The target is a PAS/PAC sensor hybrid histidine kinase from Caballeronia.

Target sequence: MVRVLVVDDEPAIADSLSIILKDAGYEVASAADGRSALAMATEWRPDIILSDLTMPRMGGEELLRRLKRTHALAHVPMIAMSALAPRAGLGFAGFLQKPFSILAMLKLIKKTAS

Starting nanobody, numbered sequentially along the chain: QVQLQESGGGLVQPGGSLRLSCAASGTDISLSIMGWYRQAPGKERELVASIFGFGYTKYAESVEGRFTISRDNVKNTLYLQMNSLKPEDTAMYYCRDFLSESWGQGTQVTVSS

Modelled complex:
Amino acid sequence: MVRVLVVDDEPAIADSLSIILKDAGYEVASAADGRSALAMATEWRPDIILSDLTMPRMGGEELLRRLKRTHALAHVPMIAMSALAPRAGLGFAGFLQKPFSILAMLKLIKKTAS
Amino acid sequence: QVQLQESGGGLVQPGGSLRLSCAASGTDISLSIMGWYRQAPGKERELVASIFGFGYTKYAESVEGRFTISRDNVKNTLYLQMNSLKPEDTAMYYCRDFLSESWGQGTQVTVSS
């Protein structure tokens, strides 16, 4: 079962996305910021990370940098959720531009998992 | 561009009912995460109810059993049926489209004898 880590500092969003992904057949965990996400990823070993870019303490770009420096996590694809496209060349596996639909999210995660 | 417009607020006695509406444009609410928030004077805005996916709903504990969130996908309109209203339900009520981070202007609900 594919493991998705959802990273968003808004609990209502993280909870709703988690329910949608579980209903779609994924195993899901969530974290409220990049620091907690890195700790969770190290322990739980997700197959995909879906993360908001703007978060307190550690944002999504710094999270990506930290993941790439960690041998066990360097190959985990990370999809960004953001109003603006991340800078090119940072290494995000995909990008969901806000506003996005649940269908677009599910399609991108399925594509990324294959 | 996402636009959200609430209506249906008003003054009601304790125990009464109101139905709030939120007309949406620029987004398909059936493909988003939609919710109602409220804000009483001096308090933070709090999530009251949300609807998403294939009709999953969530409620704040303080309103569960009394409020019902629903949507009409043809009219692209979100609803909040509020029954058994209490003075502590008095607040400005806001519609939100979570995935666009858009808010409506709000509609006032006042529960007072």

All structures and changes in binding described here were predicted by computation, and none was checked by experiment.

## Design 1: L31D/F52L

In the starting binder, L31 in CDR1 lay against target S101 and shared a backbone hydrogen bond with I102, while F52 in CDR2 covered target S16, I19 and I20. The L31D/F52L variant was predicted to outperform the start and became the running best.

D31 kept the backbone bond and added hydrogen bonds to target S101 and the backbone of I102 and L103, as suits a carboxylate at the start of a helix. L52 retained I19 and I20. Binder F54 gained contact with target I20 and D23, while Y56 lost D23. Either edit could have supplied the gain.

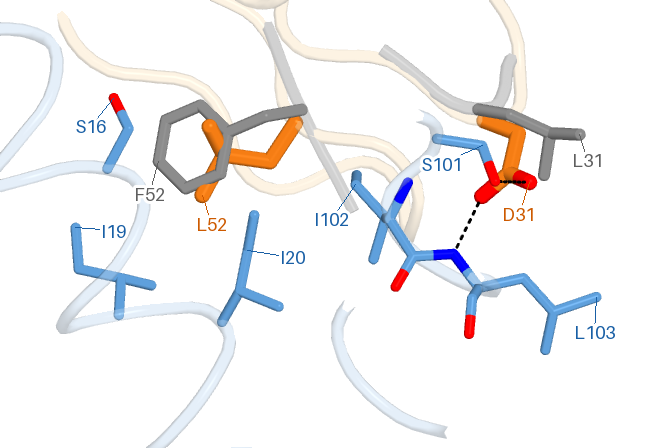
L31D/F52L beside target S16, I19, I20 and S101 to L103, with old side chains in gray, new ones in orange and target residues in blue. Only one of the repeated predictions is pictured each time, with dashes for its possible hydrogen bonds; the text follows the consensus of the predictions, so the two can differ.

## Design 2: I33D/E101Y

Binder I33 rested on target S16 and I20. E101, in CDR3, formed a salt bridge with target K98 but lay near the target's acidic E10 and D52. With I33D/E101Y, the target was expected to be held far more weakly.

No reliable binding mode emerged. Placing a charge against I20 and removing the salt bridge were both plausible costs.

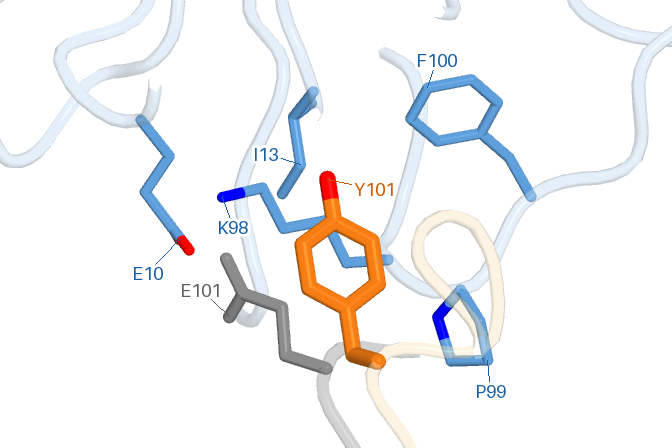
E101Y with target E10, I13, K98, P99 and F100.

## Design 3: F54L/L99F

Binder F54 touched target I20 and D23, and binder L99 touched target F100 and S101. Our model estimated that F54L/L99F greatly diminished binding.

The complex could not be modelled with confidence. The larger ring at 99 may have crowded the target loop, although its effect could not be separated from that of F54L.

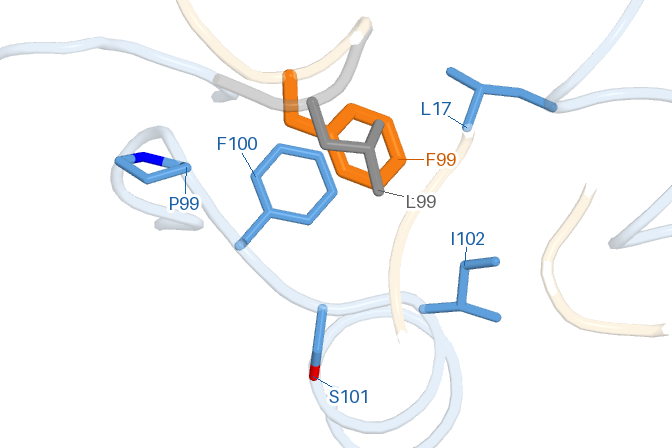
L99F with target L17 and P99 to I102.

## Design 4: F98D

F98, in the binder's CDR3, sat on target A12 and I13. The F98D variant was predicted to underperform the running best.

D98 kept I13 but lost A12, and binder I33 picked up target L17. A short, charged side chain probably covered this nonpolar patch poorly.

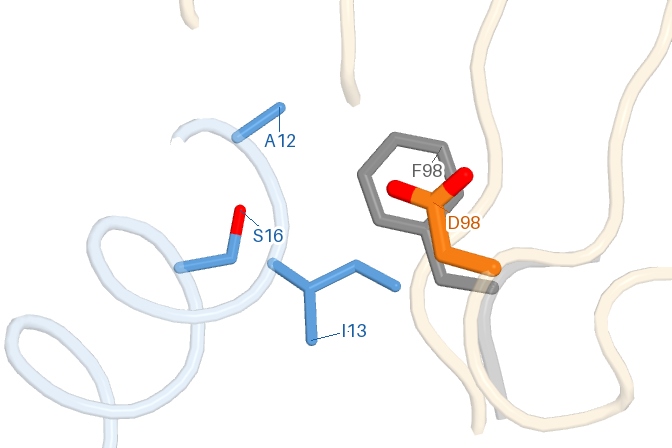
F98D with target A12, I13 and S16.

## Design 5: D31E/F54S

Binder D31 was hydrogen bonded to target S101 through L103, and F54 lay on target I20 and D23. Adopting D31E/F54S was expected to loosen the hold on the target considerably.

The binder's placement became uncertain. The longer glutamate may have overshot the hydrogen-bonding site, while serine gave up the ring's packing, but the paired edits left the cause open.

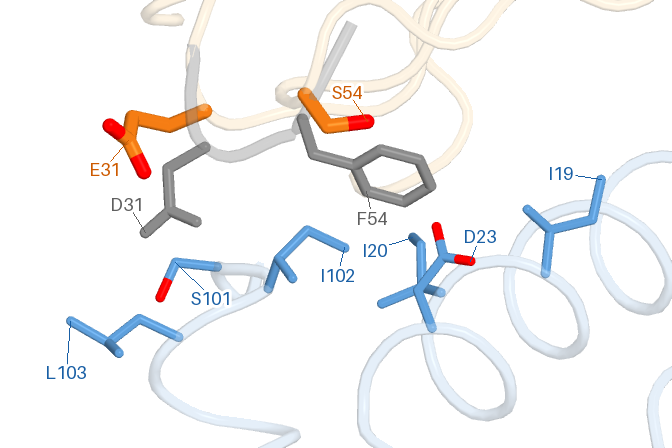
D31E/F54S with target I19, I20, D23 and S101 to L103.

## Design 6: G53H

G53, in the binder's CDR2, only grazed target I102. Our model estimated that G53H boosted binding substantially, and the edit entered the running best.

H53 packed against both I20 and I102 of the target. Binder I33 and L99 also reached I102, although L99 left S101. The imidazole apparently filled a space between the two target helices that glycine had left empty.

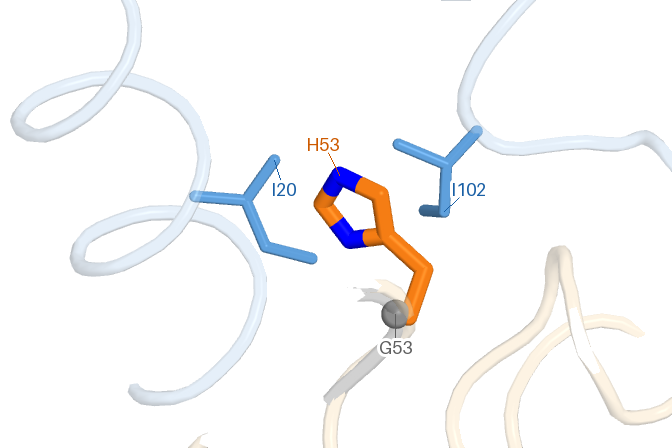
G53H with target I20 and I102.

## Design 7: F98M

Binder F98 still covered target A12 and I13. Predicted binding of the F98M variant paralleled that of the running best, which was retained.

M98 touched the same residues, while binder E101 stopped packing on target K98. The patch seemed to accept a flexible hydrophobic chain as readily as a ring.

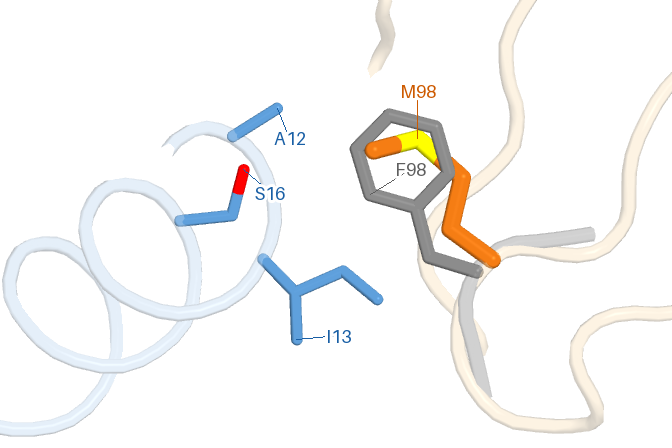
F98M with target A12, I13 and S16.

## Design 8: H53F

Binder H53 bridged target I20 and I102. With H53F, the modelled hold on the target was much weaker.

No dependable complex was obtained. Phenylalanine would ordinarily suit isoleucine neighbours, so the site may have required histidine's smaller size or its polarity.

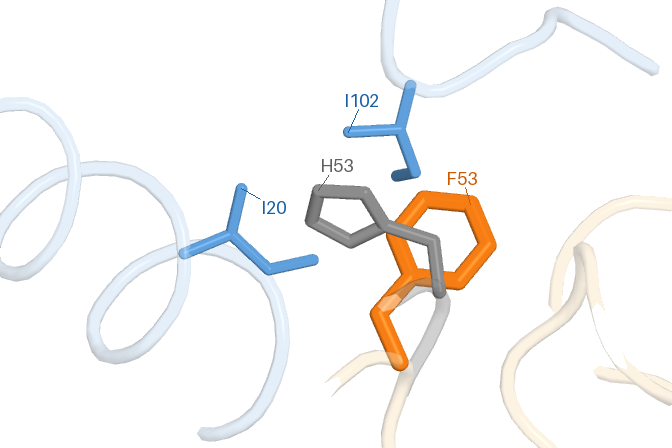
H53F with target I20 and I102.

## Design 9: F98L

This edit replaced the binder's phenyl ring on target A12 and I13 with a branched aliphatic chain. Our model estimated that F98L strengthened binding, and it was carried forward.

L98 preserved both contacts, and binder E101 no longer lay close to target E10 and D52. The compact leucine may have fitted better and let CDR3 settle with less charge repulsion.

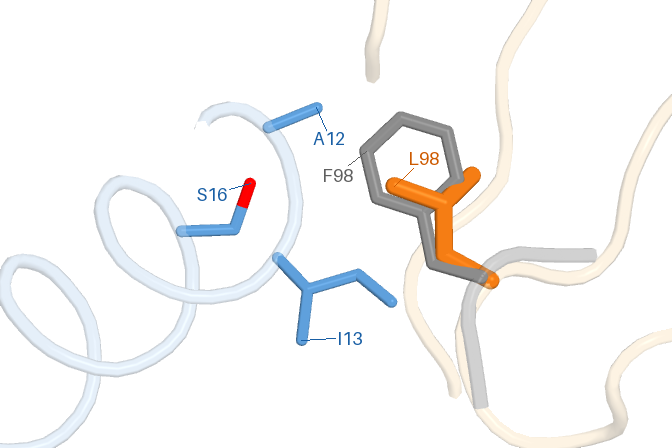
F98L with target A12, I13 and S16.

## Design 10: D31L

Binder D31 packed on and hydrogen bonded to target S101, I102 and L103. The D31L variant, which restored the starting residue, was predicted to match the running best and was not adopted.

L31 kept only the packing on S101 and the backbone bond to I102. Aspartate's additional hydrogen bonds thus appeared to bring little net benefit, perhaps because they were offset by the cost of desolvation. This hinted that F52L had mattered more in design 1, although the background had since changed.

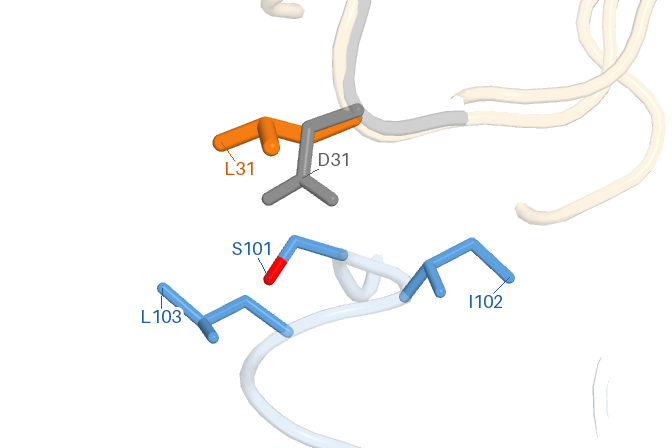
D31L with target S101, I102 and L103.

## Design 11: L98D

Binder L98 lay on target A12 and I13. Under L98D, the target was expected to be held more weakly.

As in design 4, aspartate reached I13 but not A12, and binder E101 again approached target E10. New contacts from binder F54 to target I19 and from binder K58 to target S16 apparently could not compensate for the lost hydrophobic cover.

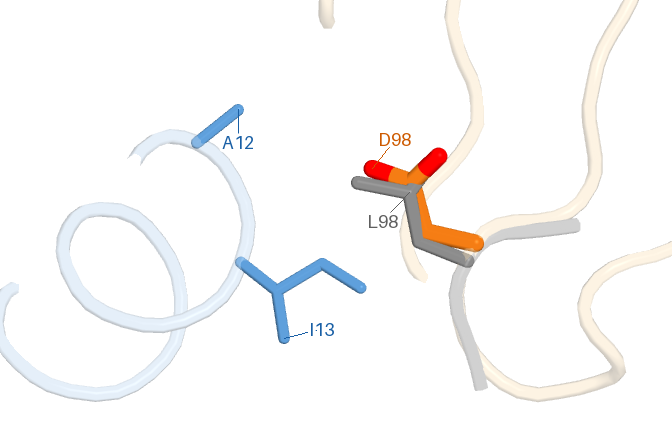
L98D with target A12 and I13.

## Design 12: L52W/K58V

Binder L52 now contacted target S16, I19 and I20, whereas binder K58 merely brushed target D15. Our model estimated that L52W/K58V sharply diminished binding.

No credible arrangement of the complex was found. Since the lysine made so little contact, the bulk of tryptophan against the helix was the likelier cause, though it was not tested alone.

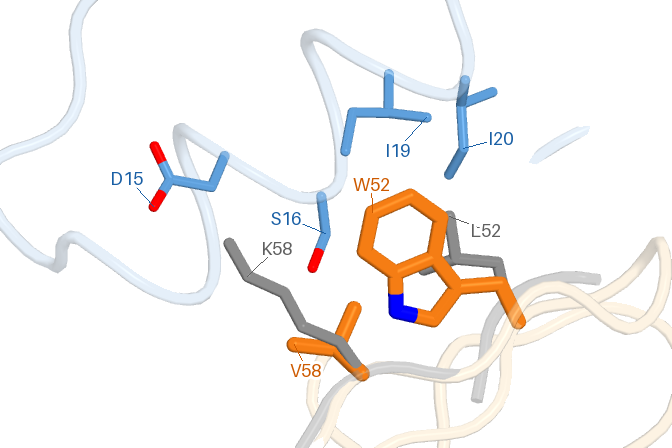
L52W/K58V with target D15, S16, I19 and I20.

## Design 13: Y56S

Y56, in the binder's CDR2, leaned on target I19. The Y56S variant was predicted to bind about as well as the running best, which stayed in place.

S56 made no persistent contact with the target, suggesting that the tyrosine had been peripheral.

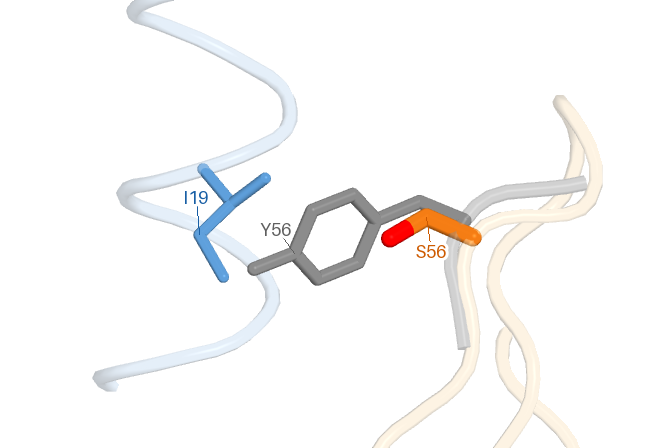
Y56S with target I19.

## Design 14: L98Y

Binder L98 covered the nonpolar pair A12 and I13 on the target. Introducing L98Y was expected to weaken the hold on the target markedly.

Y98 touched both residues, but binder E101 returned to the vicinity of target E10 and D52. That proximity had also accompanied phenylalanine, so the contacts did not explain the size of the loss. The added hydroxyl may have been hard to accommodate.

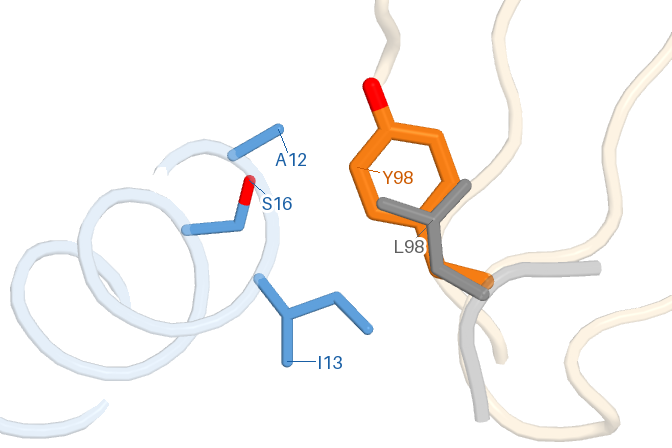
L98Y with target A12, I13 and S16.

## Design 15: F54Y/L98Y

Binder F54 rested on target I20 and D23, and L98 on target A12 and I13. Our model estimated that F54Y/L98Y greatly reduced binding.

Y54 only skimmed target I19, I20 and D23, and binder I33 lost target L17. Y98 and E101 behaved as in design 14. Because L98Y alone had produced a large predicted loss, the role of F54Y remained unclear.

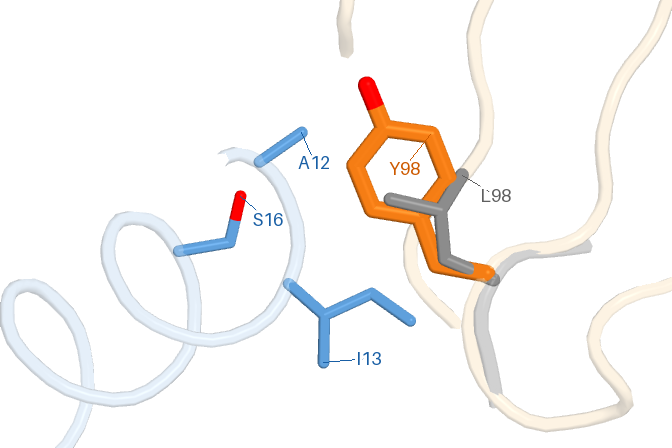
L98Y with target A12, I13 and S16.

## Design 16: F54S

Here the binder's ring on target I20 and D23 was removed with no accompanying edit. The F54S variant paralleled the running best in predicted binding and was set aside.

S54 had no stable target contact, so the ring appeared dispensable. This pointed towards L99F in design 3 and D31E in design 5 as the damaging edits, with the caveat that both preceded G53H.

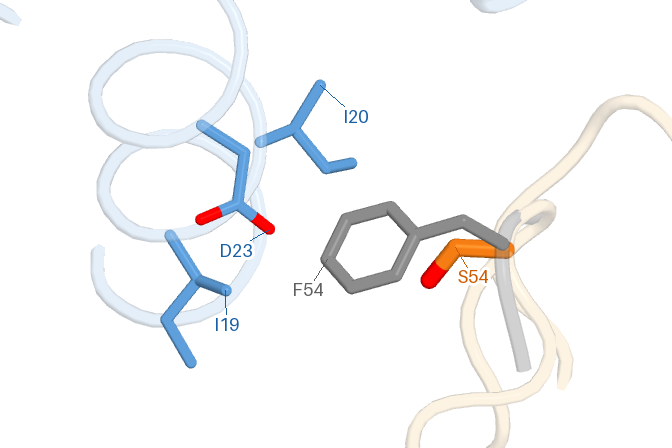
F54S with target I19, I20 and D23.

## Design 17: H53A/S100K

Binder H53 spanned target I20 and I102, and binder S100 touched target P99. With H53A/S100K, the target was predicted to be held far less tightly.

A53 kept I102 but lost I20, K100 stayed on P99, and binder E101 neared target D52. Reopening the space filled in design 6 was a likely cause, although the lysine, close in sequence to the contact with target K98, may also have contributed.

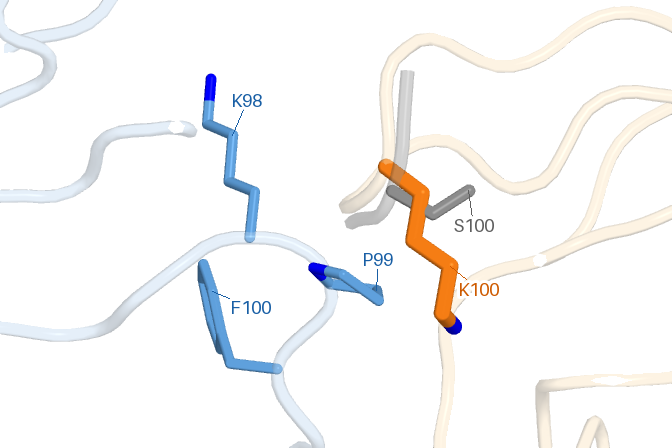
S100K with target K98, P99 and F100.

## Design 18: K58R/L98S

Binder K58 made marginal contact with target D15, and binder L98 lay on target A12 and I13. Our model estimated that K58R/L98S diminished binding by a wide margin.

R58 formed a salt bridge with D15 and packed on target I19. S98 lost A12, however, and binder E101 approached target D52. The resemblance to the aspartate variants implicated the small polar residue at 98, without isolating it.

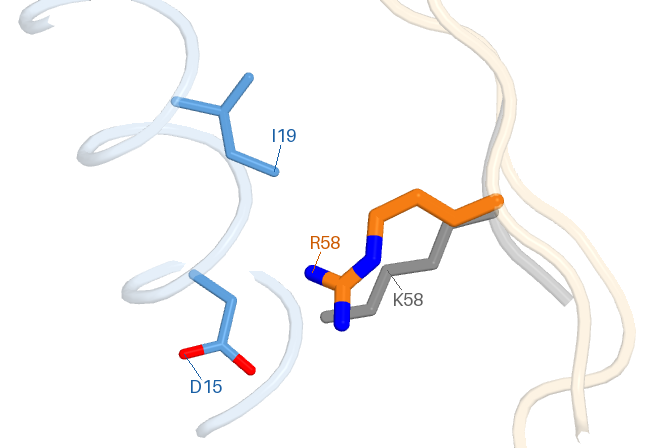
K58R with target D15 and I19.

## The overall best design

Design 9 was the overall best. It carried L31D/F52L/G53H/F98L and was predicted to bind far better than the starting nanobody, with a confidently modelled interface.

Final sequence: QVQLQESGGGLVQPGGSLRLSCAASGTDISDSIMGWYRQAPGKERELVASILHFGYTKYAESVEGRFTISRDNVKNTLYLQMNSLKPEDTAMYYCRDLLSESWGQGTQVTVSS

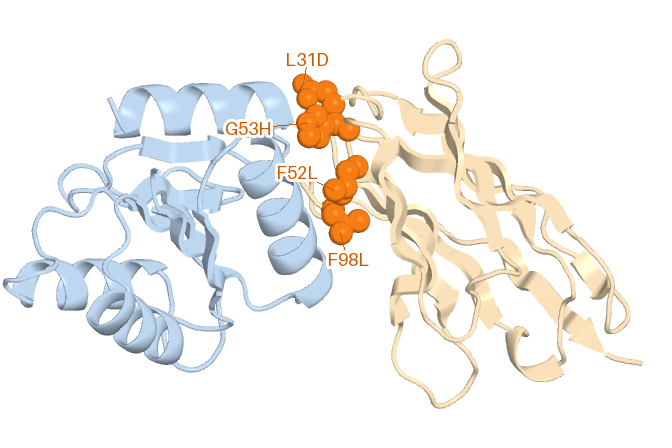
The final complex, with the target in pale blue, the binder in pale orange and the side chains that differ from the start as orange spheres.

## What the predictions favor

The predictions favored moderately sized side chains covering the target's hydrophobic surface from A12 to I20 and around I102. The clearest preference was for histidine at binder position 53, bridging target I20 and I102, where glycine and phenylalanine both fared much worse. Against target A12 and I13, position 98 did best with leucine and tolerated methionine or phenylalanine, whereas aspartate, tyrosine and probably serine were disfavored.

Binder I33, L52 and L99 completed this nonpolar surface. Charge at 33 and larger rings at 52 or 99 appeared best avoided, although that evidence came from paired edits. Position 31 kept its backbone bond to target I102 with either aspartate or leucine, while glutamate was suspect. Binder R96 paired with target E10 throughout the start and final models but was never varied, and keeping binder E101 away from target E10 and D52 may have helped. Positions 54 and 56 each accepted serine with little predicted change, so the packing that mattered appeared to lie nearer the centre of the interface.